The target is a quercetin 2,3-dioxygenase C-terminal cupin domain-containing protein from Pseudonocardiaceae.

Target sequence: MSAGVFHLGEPGEIDPRAVLTGPLSAIRRVRLGAGESVELRAEGVEFSFFVLAGGGTAVTSATEVGLHEGVSVTAPLGTVLTVAAGADGLEYFLVQLDVPDRGGS

Starting minibinder sequence: SPRRIRIVLRRRVVVDGREAVIIVLAADDDPDEVIERLIERARALVLGEGPLRIIYEPETGYVTVIED

This is the structural model for those sequences.
Amino acid sequence: MSAGVFHLGEPGEIDPRAVLTGPLSAIRRVRLGAGESVELRAEGVEFSFFVLAGGGTAVTSATEVGLHEGVSVTAPLGTVLTVAAGADGLEYFLVQLDVPDRGGS
Amino acid sequence: SPRRIRIVLRRRVVVDGREAVIIVLAADDDPDEVIERLIERARALVLGEGPLRIIYEPETGYVTVIED
Repeated sequence: MSAGVFHLGEPGEIDPRAVLTGPLSAIRRVRLGAGESVELRAEGVEFSFFVLAGGGTAVTSATEVGLHEGVSVTAPLGTVLTVAAGADGLEYFLVQLDVPDRGGS
Repeated sequence: SPRRIRIVLRRRVVVDGREAVIIVLAADDDPDEVIERLIERARALVLGEGPLRIIYEPETGYVTVIED
């Protein structure tokens, strides 16, 4: 059993692997201004985020999801997702998990 | 296949009159039991069961991570 305590009181990023050895590879708090967007790519990883404030959209090639405070989105391995802030901006808490490669050649 | 660790549950609760966000990562798919325990324990600010637990309180900025 391992434990870590970190402080993330404003937008930023923590690399938990500095002290932890499990699958958790990033912890982020992100703030996007109105009309800003970012692309999230789940390559070798999976991520999930929880909307803390504001709103916007999360868009894949197949679907679009409205975001508002309290919404969570999980992006499994292989997902490419665009997160776009609406008129009030968007703030979210994101975790990234490494996905082990079990299919050896 | 290997057991995957995911964010299984995210819930907003009221702790001591303040809103807190609880995030649980677990390998099993029984969210109702996890939800009930998290609600009961929210006041302690140390919550969760399972192999990986992440608890974030936006008002204080603390993130607690517990791994098996």

Every structure and every change in binding described here is computed, not measured.

## Mutant 1: G61P

Would G61P be a step backward for the starting binder? Yes, predicted binding worsens. Gly61, in the binder's fourth strand, forms a backbone hydrogen bond with the target's Leu8, while the mutant has no reliably modelled pose. Proline lacks an amide hydrogen and restricts the backbone, so it probably disrupts this pairing. The starting design remains the running best.

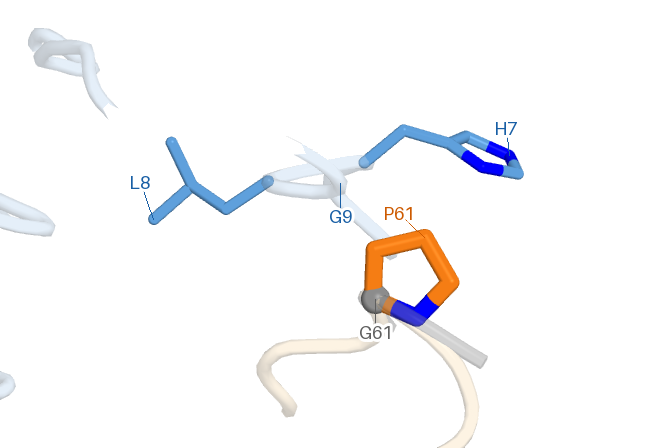
G61P near the target's His7, Leu8 and Gly9, with the old side chain gray, the new one orange and target residues blue. These views use one predicted model apiece and draw its polar contacts as dashes; a bond that most other predictions lack is treated as absent in the text.

## Mutant 2: L52D/R53T

Suppose someone swapped in L52D/R53T. Would that be an upgrade for binding? No, a predicted downgrade. In the binder's third strand, Leu52 only grazes the target's Pro23 and Leu97, and Arg53 makes no lasting contact. With both replaced, the binder cannot be placed with confidence. A charge beside nonpolar residues may be costly, but the two effects cannot be separated. Neither replacement is kept.

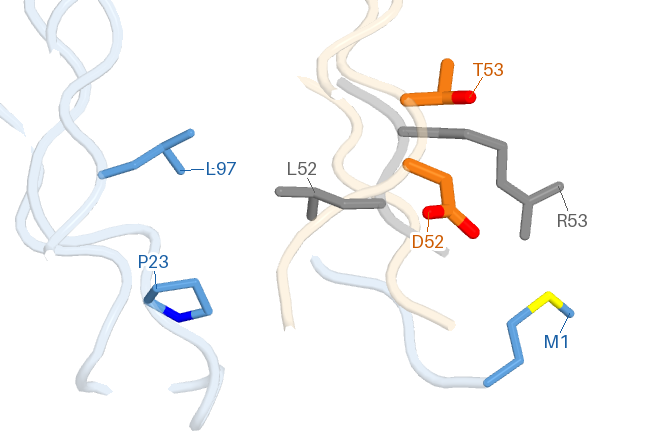
L52D/R53T with the target's Met1, Pro23 and Leu97.

## Mutant 3: E19D

If we swap in E19D, does the binder hold onto the target any differently? Yes, it is predicted to hold on better. The replacement shortens an acidic side chain in the binder's second strand, and neither version steadily touches the target. Elsewhere, the binder's Glu67 gains packing against the target's Gly22, but the contacts offer no direct explanation. This mutant becomes the running best.

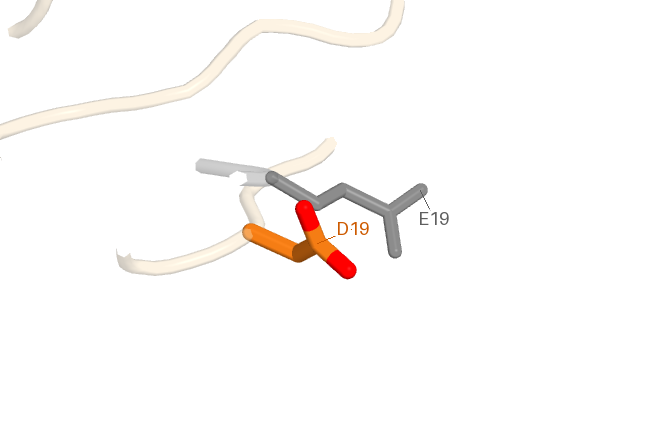
E19D, with the old binder laid onto the new pose and no target residue close enough to draw.

## Mutant 4: I5L/A26Y

Would I5L/A26Y set this binder back? No, it is a large predicted step forward. In the running best, neither Ile5 in the first strand nor Ala26 in the second has a steady partner. Leu5 now rests against the target's Pro76 and Thr79, while Tyr26 just brushes Pro76.

The binder's helix gains contacts too: Arg37 with the target's Pro100, Leu38 with Glu46, and Arg41 with the Asp98 backbone. The binder's Ile54 leaves the target's Leu24. Leucine's shape may suit the patch around Pro76, though this mutant alone cannot assign credit. Both replacements are carried forward.

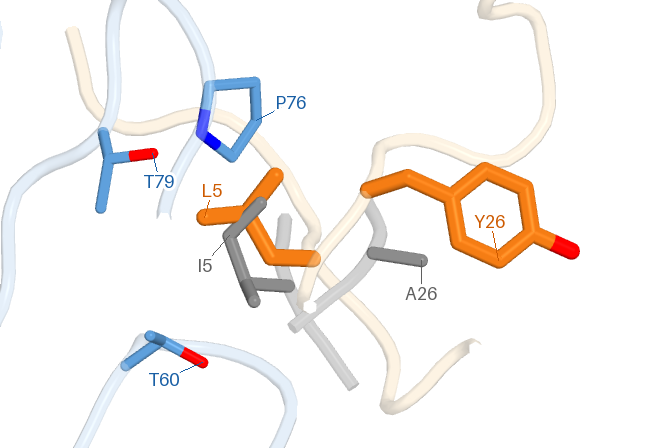
I5L/A26Y with the target's Thr60, Pro76 and Thr79.

## Mutant 5: I22V

Suppose I22V were swapped in. Would binding get an upgrade? No, a large downgrade is predicted. Ile22, in the binder's second strand, lightly touches the target's Ser72, and the smaller valine has no steady contact. The binder's Arg4, Leu5 and Val21 also lose the target's Ala62, Pro76 and Val71, respectively, although its Val63 gains Ile27. Isoleucine may help brace the strands that carry these contacts, and it stays.

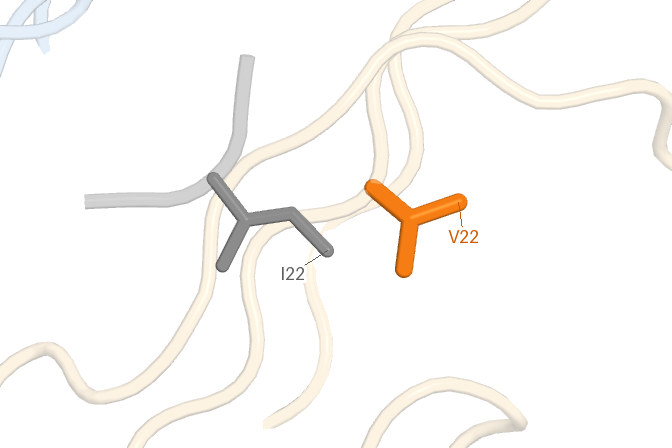
I22V, with the old binder laid onto the new pose and no target residue within drawing range.

## Mutant 6: R3F

With R3F, does the binder hold the target any differently? Yes, its predicted hold is far weaker. Arg3, in a binder loop, hydrogen-bonds to the backbone of the target's Leu77 and lies against Gly78. Phenylalanine's ring cannot donate that bond and finds no steady partner. The pose shifts, and the binder's Leu5 loses the target's Pro76 and Thr79, suggesting that arginine anchors this end of the interface. Arg3 is retained.

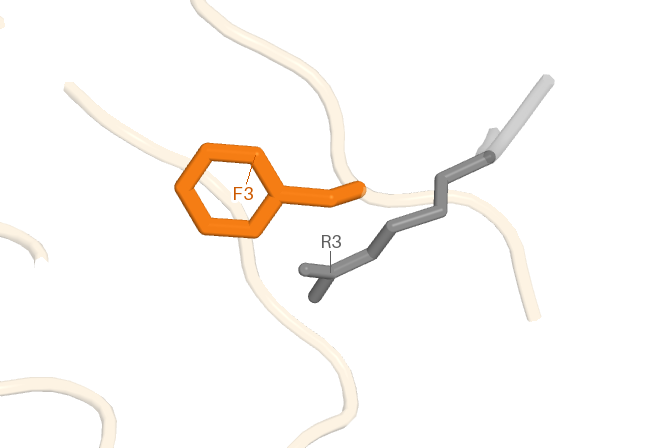
R3F, with the old binder laid onto the new pose and no target residue near enough to show.

## Mutant 7: Y56I

Would Y56I be a step backward? Yes, predicted binding worsens sharply. Tyr56, in the binder's third strand, packs against the target's Leu52 and Phe93 and hydrogen-bonds to Arg29 and the Leu8 backbone. Isoleucine gives up both ring and hydroxyl, and no dependable pose emerges. A short, branched side chain probably cannot cover the same surface. The running best is unchanged.

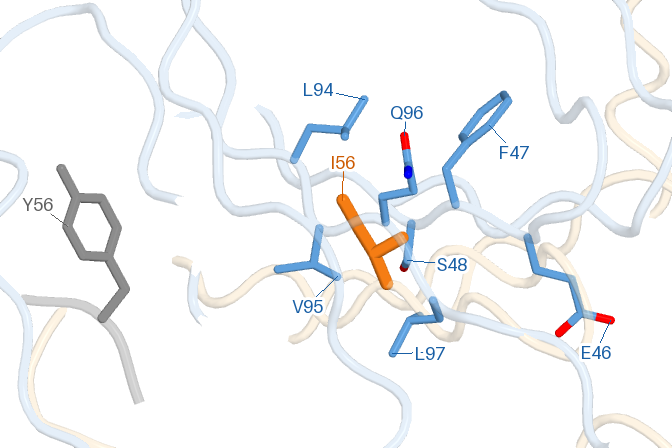
Y56I laid onto the earlier design's pose, with target residues including Glu46, Ser48, Val95 and Leu97.

## Mutant 8: L45F/E67R

Suppose someone tried L45F/E67R. Would that be an upgrade? No, predicted binding falls steeply. The binder's helical Leu45 sits against the target's Ser48, Phe49 and Phe93. Its Glu67, in the fourth strand, pairs with the target's Ser2, touches Leu20 and hydrogen-bonds to Ser2 and the Gly22 backbone. The mutant has no trustworthy pose. Extra bulk at 45, reversed charge at 67, or both could be responsible, and both are dropped.

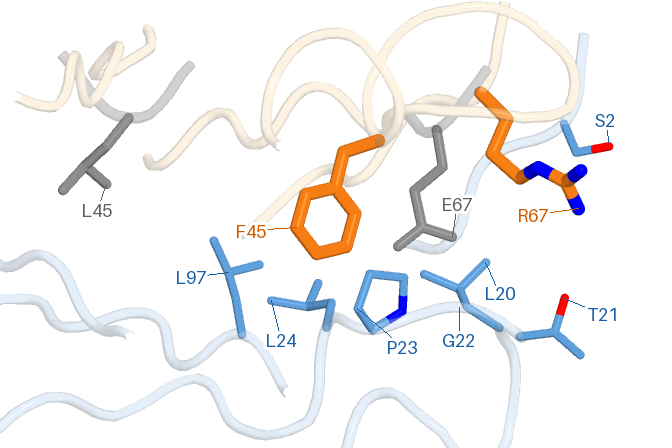
L45F/E67R with target residues including Ser2, Leu20, Gly22 and Leu97.

## Mutant 9: V21E/Y56F

If we swap in V21E/Y56F, does the binder's hold change? Yes, it holds on better in the prediction. Like valine, the binder's Glu21 pairs its backbone with the target's Gly70 and Ser72 and touches Val71. Phe56 loses tyrosine's hydrogen bonds but keeps the target's Leu52 and Phe93 and now packs against Arg29.

The binder's Pro58 gains a backbone hydrogen bond to that arginine, and its Val63 gains the target's Ile27, while its Ile23 loses Val73. The ring at 56 appears to matter more than the hydroxyl, though neither replacement can claim the gain alone. Both join the running best.

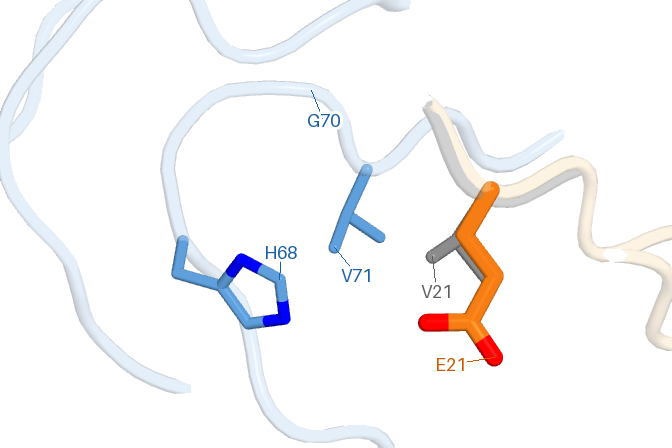
V21E with the target's His68, Gly70 and Val71.

## Mutant 10: D68L

Would D68L be a step backward for this binder? Yes, a large one by prediction. The binder's last residue, Asp68, hardly reaches the target's Met1, whereas leucine packs against it. Yet the binder's distant Leu5 loses the target's Pro76. A nonpolar contact at a chain end may be worth little, but the contacts do not explain so large a drop. Asp68 stays.

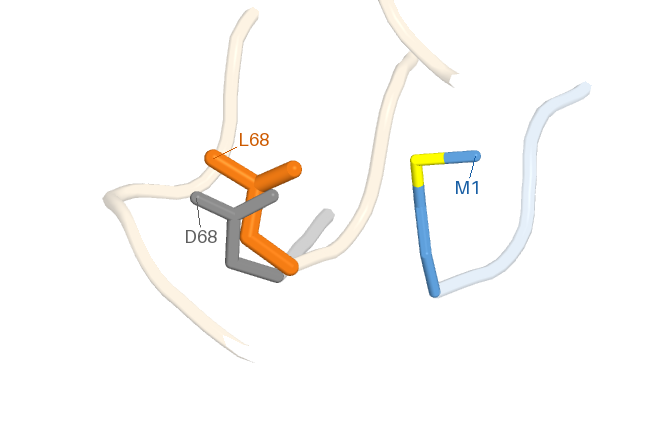
D68L beside the target's Met1.

## Mutant 11: I54W

Suppose I54W went in. Would that upgrade binding? No, it is a computed downgrade. Ile54, in the binder's third strand, nestles against the target's Phe93 and Val95. Tryptophan keeps Val95 but trades Phe93 for Leu97. The binder's Leu52 gains the target's Pro23, but its Arg41 loses the Asp98 hydrogen bond and its Val63 loses Phe6. The double ring seems too bulky to fit without disturbing other contacts, and it is not kept.

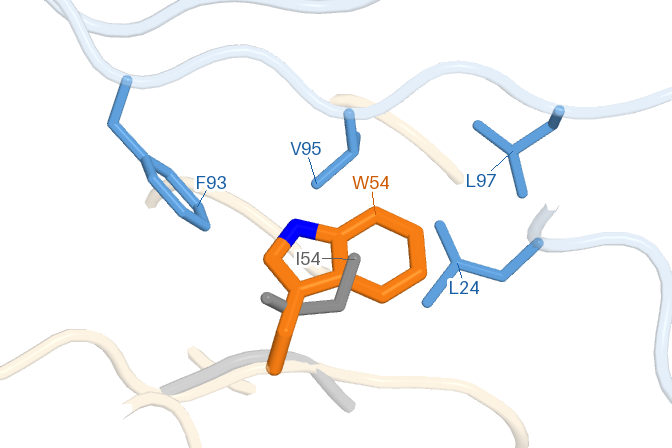
I54W with the target's Leu24, Phe93, Val95 and Leu97.

## Mutant 12: D30R/F56W

Does swapping in D30R/F56W change how the binder holds on? Yes, it is predicted to lose hold. Asp30, in a binder loop, skims the target's Pro76, while arginine touches Leu77 and hydrogen-bonds to its backbone. The binder's Trp56 keeps the target's Leu52 and Phe93 but exchanges Arg29 for Phe50. Its Ile7 gains the target's Val65, while its Val63 loses Phe6 and Ile27. The larger ring may crowd that region, although Arg30 could also contribute. Neither is carried forward.

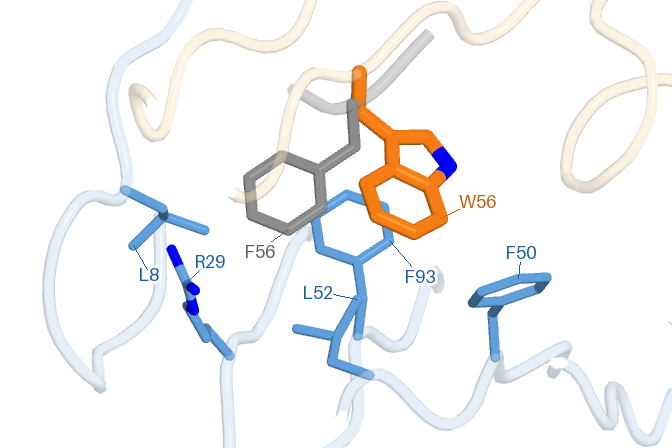
F56W with the target's Leu8, Arg29, Phe50, Leu52 and Phe93.

## Mutant 13: V65L

Would V65L be a step back? Yes, modelled binding worsens. Val65, in the binder's fourth strand, pairs with the target's Gly4 and fits against Phe6, Leu20 and Leu24. Leucine keeps all of these and reaches Ile27, but the binder's Val63 trades that target residue for Leu8. Hydrogen bonds from the binder's Pro58 and Glu67 to the target's Arg29 and Ser2 also disappear. The longer side chain probably nudges the strand out of place, so valine remains.

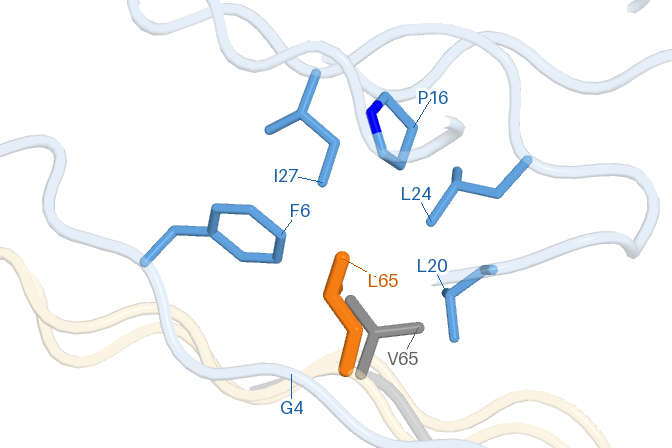
V65L with target residues including Phe6, Leu20, Leu24 and Ile27.

## Mutant 14: L45F

Suppose someone swapped in L45F alone. Would that be an upgrade? No, a predicted downgrade. The binder's Leu45 now contacts the target's Ser48, Phe49, Phe50 and Phe93, and phenylalanine adds Val95. The binder's Ala42 and Ile54 gain the target's Thr74 and Leu24, but its Val46 loses Phe50. The ring may shift the helix from a better fit, so Leu45 stays. This milder outcome hints that E67R contributed in mutant 8, although the surrounding sequence differs.

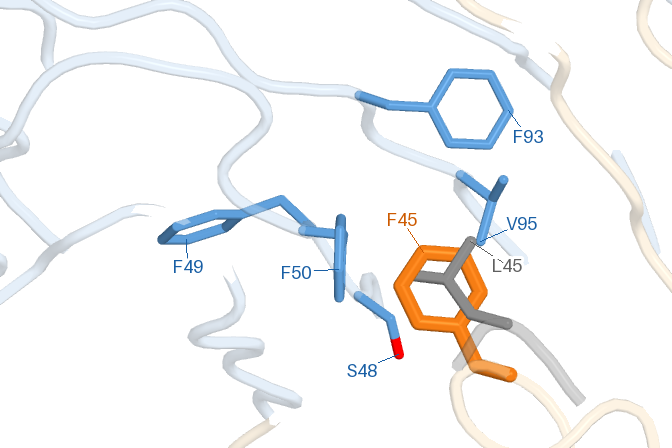
L45F with the target's Ser48, Phe49, Phe50, Phe93 and Val95.

## Mutant 15: L5T/L38T

If we swap in L5T/L38T, is the hold any different? Yes, it is predicted to be much weaker. The binder's Leu5 touches the target's Thr60, Pro76 and Thr79, and threonine keeps only Thr60. Its helical Leu38 spans the target's Glu46, Thr74 and Pro76, and threonine keeps only Pro76. The binder's Leu45 and Val46 also lose the target's Phe50. The shorter, polar side chains probably leave gaps, though their shares of the loss are unknown. Both leucines stay.

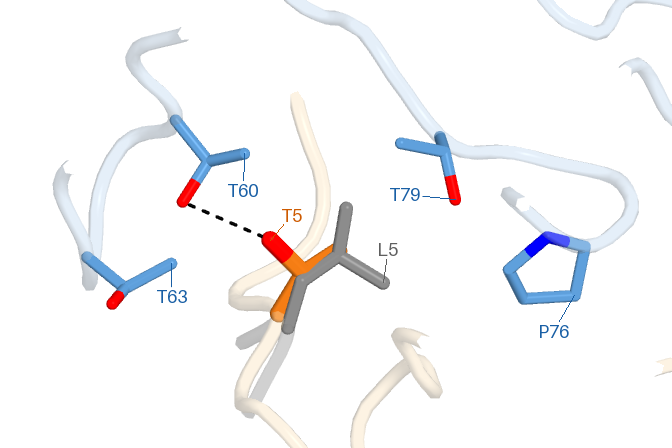
L5T with the target's Thr60, Thr63, Pro76 and Thr79.

## Mutant 16: T60S

Would T60S be a step backward? No, the prediction is more like standing still. Thr60, in a binder loop, hydrogen-bonds to the target's His7 through its backbone, and serine does the same. The missing methyl group apparently matters little. The running best keeps threonine.

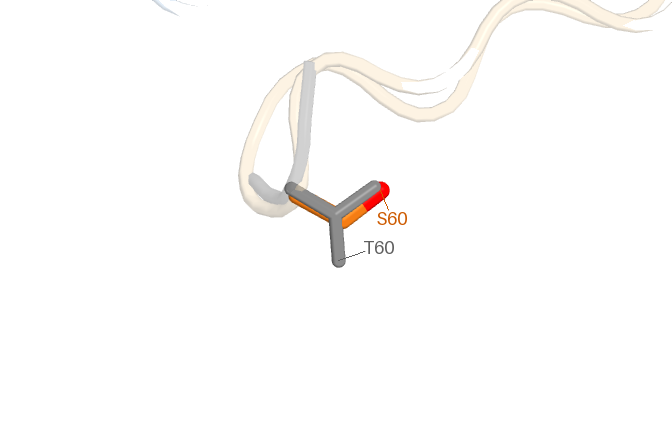
T60S, with no target residue close enough to draw.

## Mutant 17: Y26A

Suppose someone swapped in Y26A. Would that be an upgrade for binding? Yes, a predicted upgrade. Tyrosine and alanine at this second-strand binder position both merely brush the target's Pro76, so the contacts do not explain the gain. The ring appears dispensable, which points to I5L as the likelier source of the improvement in mutant 4. The return to alanine is kept.

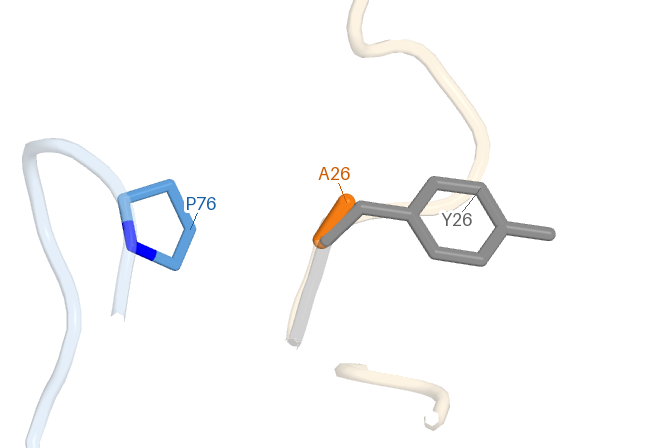
Y26A beside the target's Pro76.

## The final design

Mutant 17 is the best overall. It differs from the start by I5L/E19D/V21E/Y56F and is predicted to bind far better, with a confidently modelled interface.

Final sequence: SPRRLRIVLRRRVVVDGRDAEIIVLAADDDPDEVIERLIERARALVLGEGPLRIIFEPETGYVTVIED

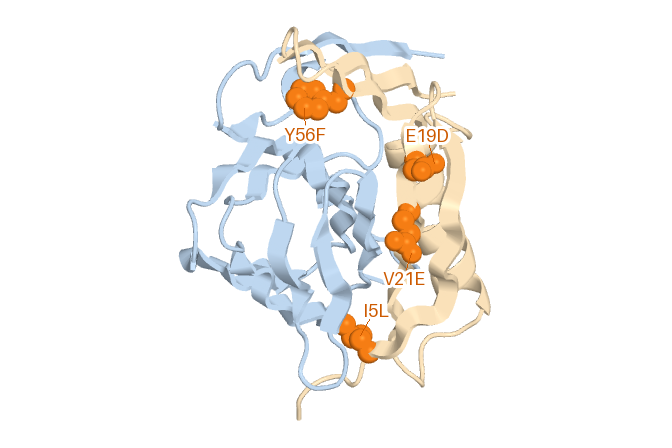
The whole final complex, with the target pale blue, the binder pale orange and side chains that differ from the start as orange spheres.

## What this target wants

The predictions favor a binder that pairs backbones with two stretches of the target. Binder positions 61, 63, 65 and 67 run along the target's Leu8, Phe6, Gly4 and Ser2, while positions 21, 23 and 25 follow Gly70, Ser72 and Thr74.

Between them, the predictions favor nonpolar side chains of well-matched size. The binder's Leu45, Ile54 and Phe56 gather around the target's Phe93, and its Val65 fits against Phe6, Leu20 and Leu24. Position 56 seems to need a single aromatic ring. Leucines at binder positions 5 and 38 cover the target's Pro76, with Ile22 apparently giving indirect support and alanine sufficing at 26.

Polar contacts complete the modelled interface. The binder's Arg3 reaches the target's Leu77 backbone, and its Glu67 reaches Ser2 and Gly22. Its Arg37 and Arg41 form salt bridges with the target's Glu46, as its Arg18 does with Glu69, though these bridges are not tested directly.

The predictions argue against proline at binder position 61, phenylalanine at 3, valine at 22, leucine at 68, shortening the leucines at 5 and 38 together, and extra bulk at 45, 54 or 65. An added contact often comes at the cost of others, so they favor side chains that fit while leaving the rest of the interface in place.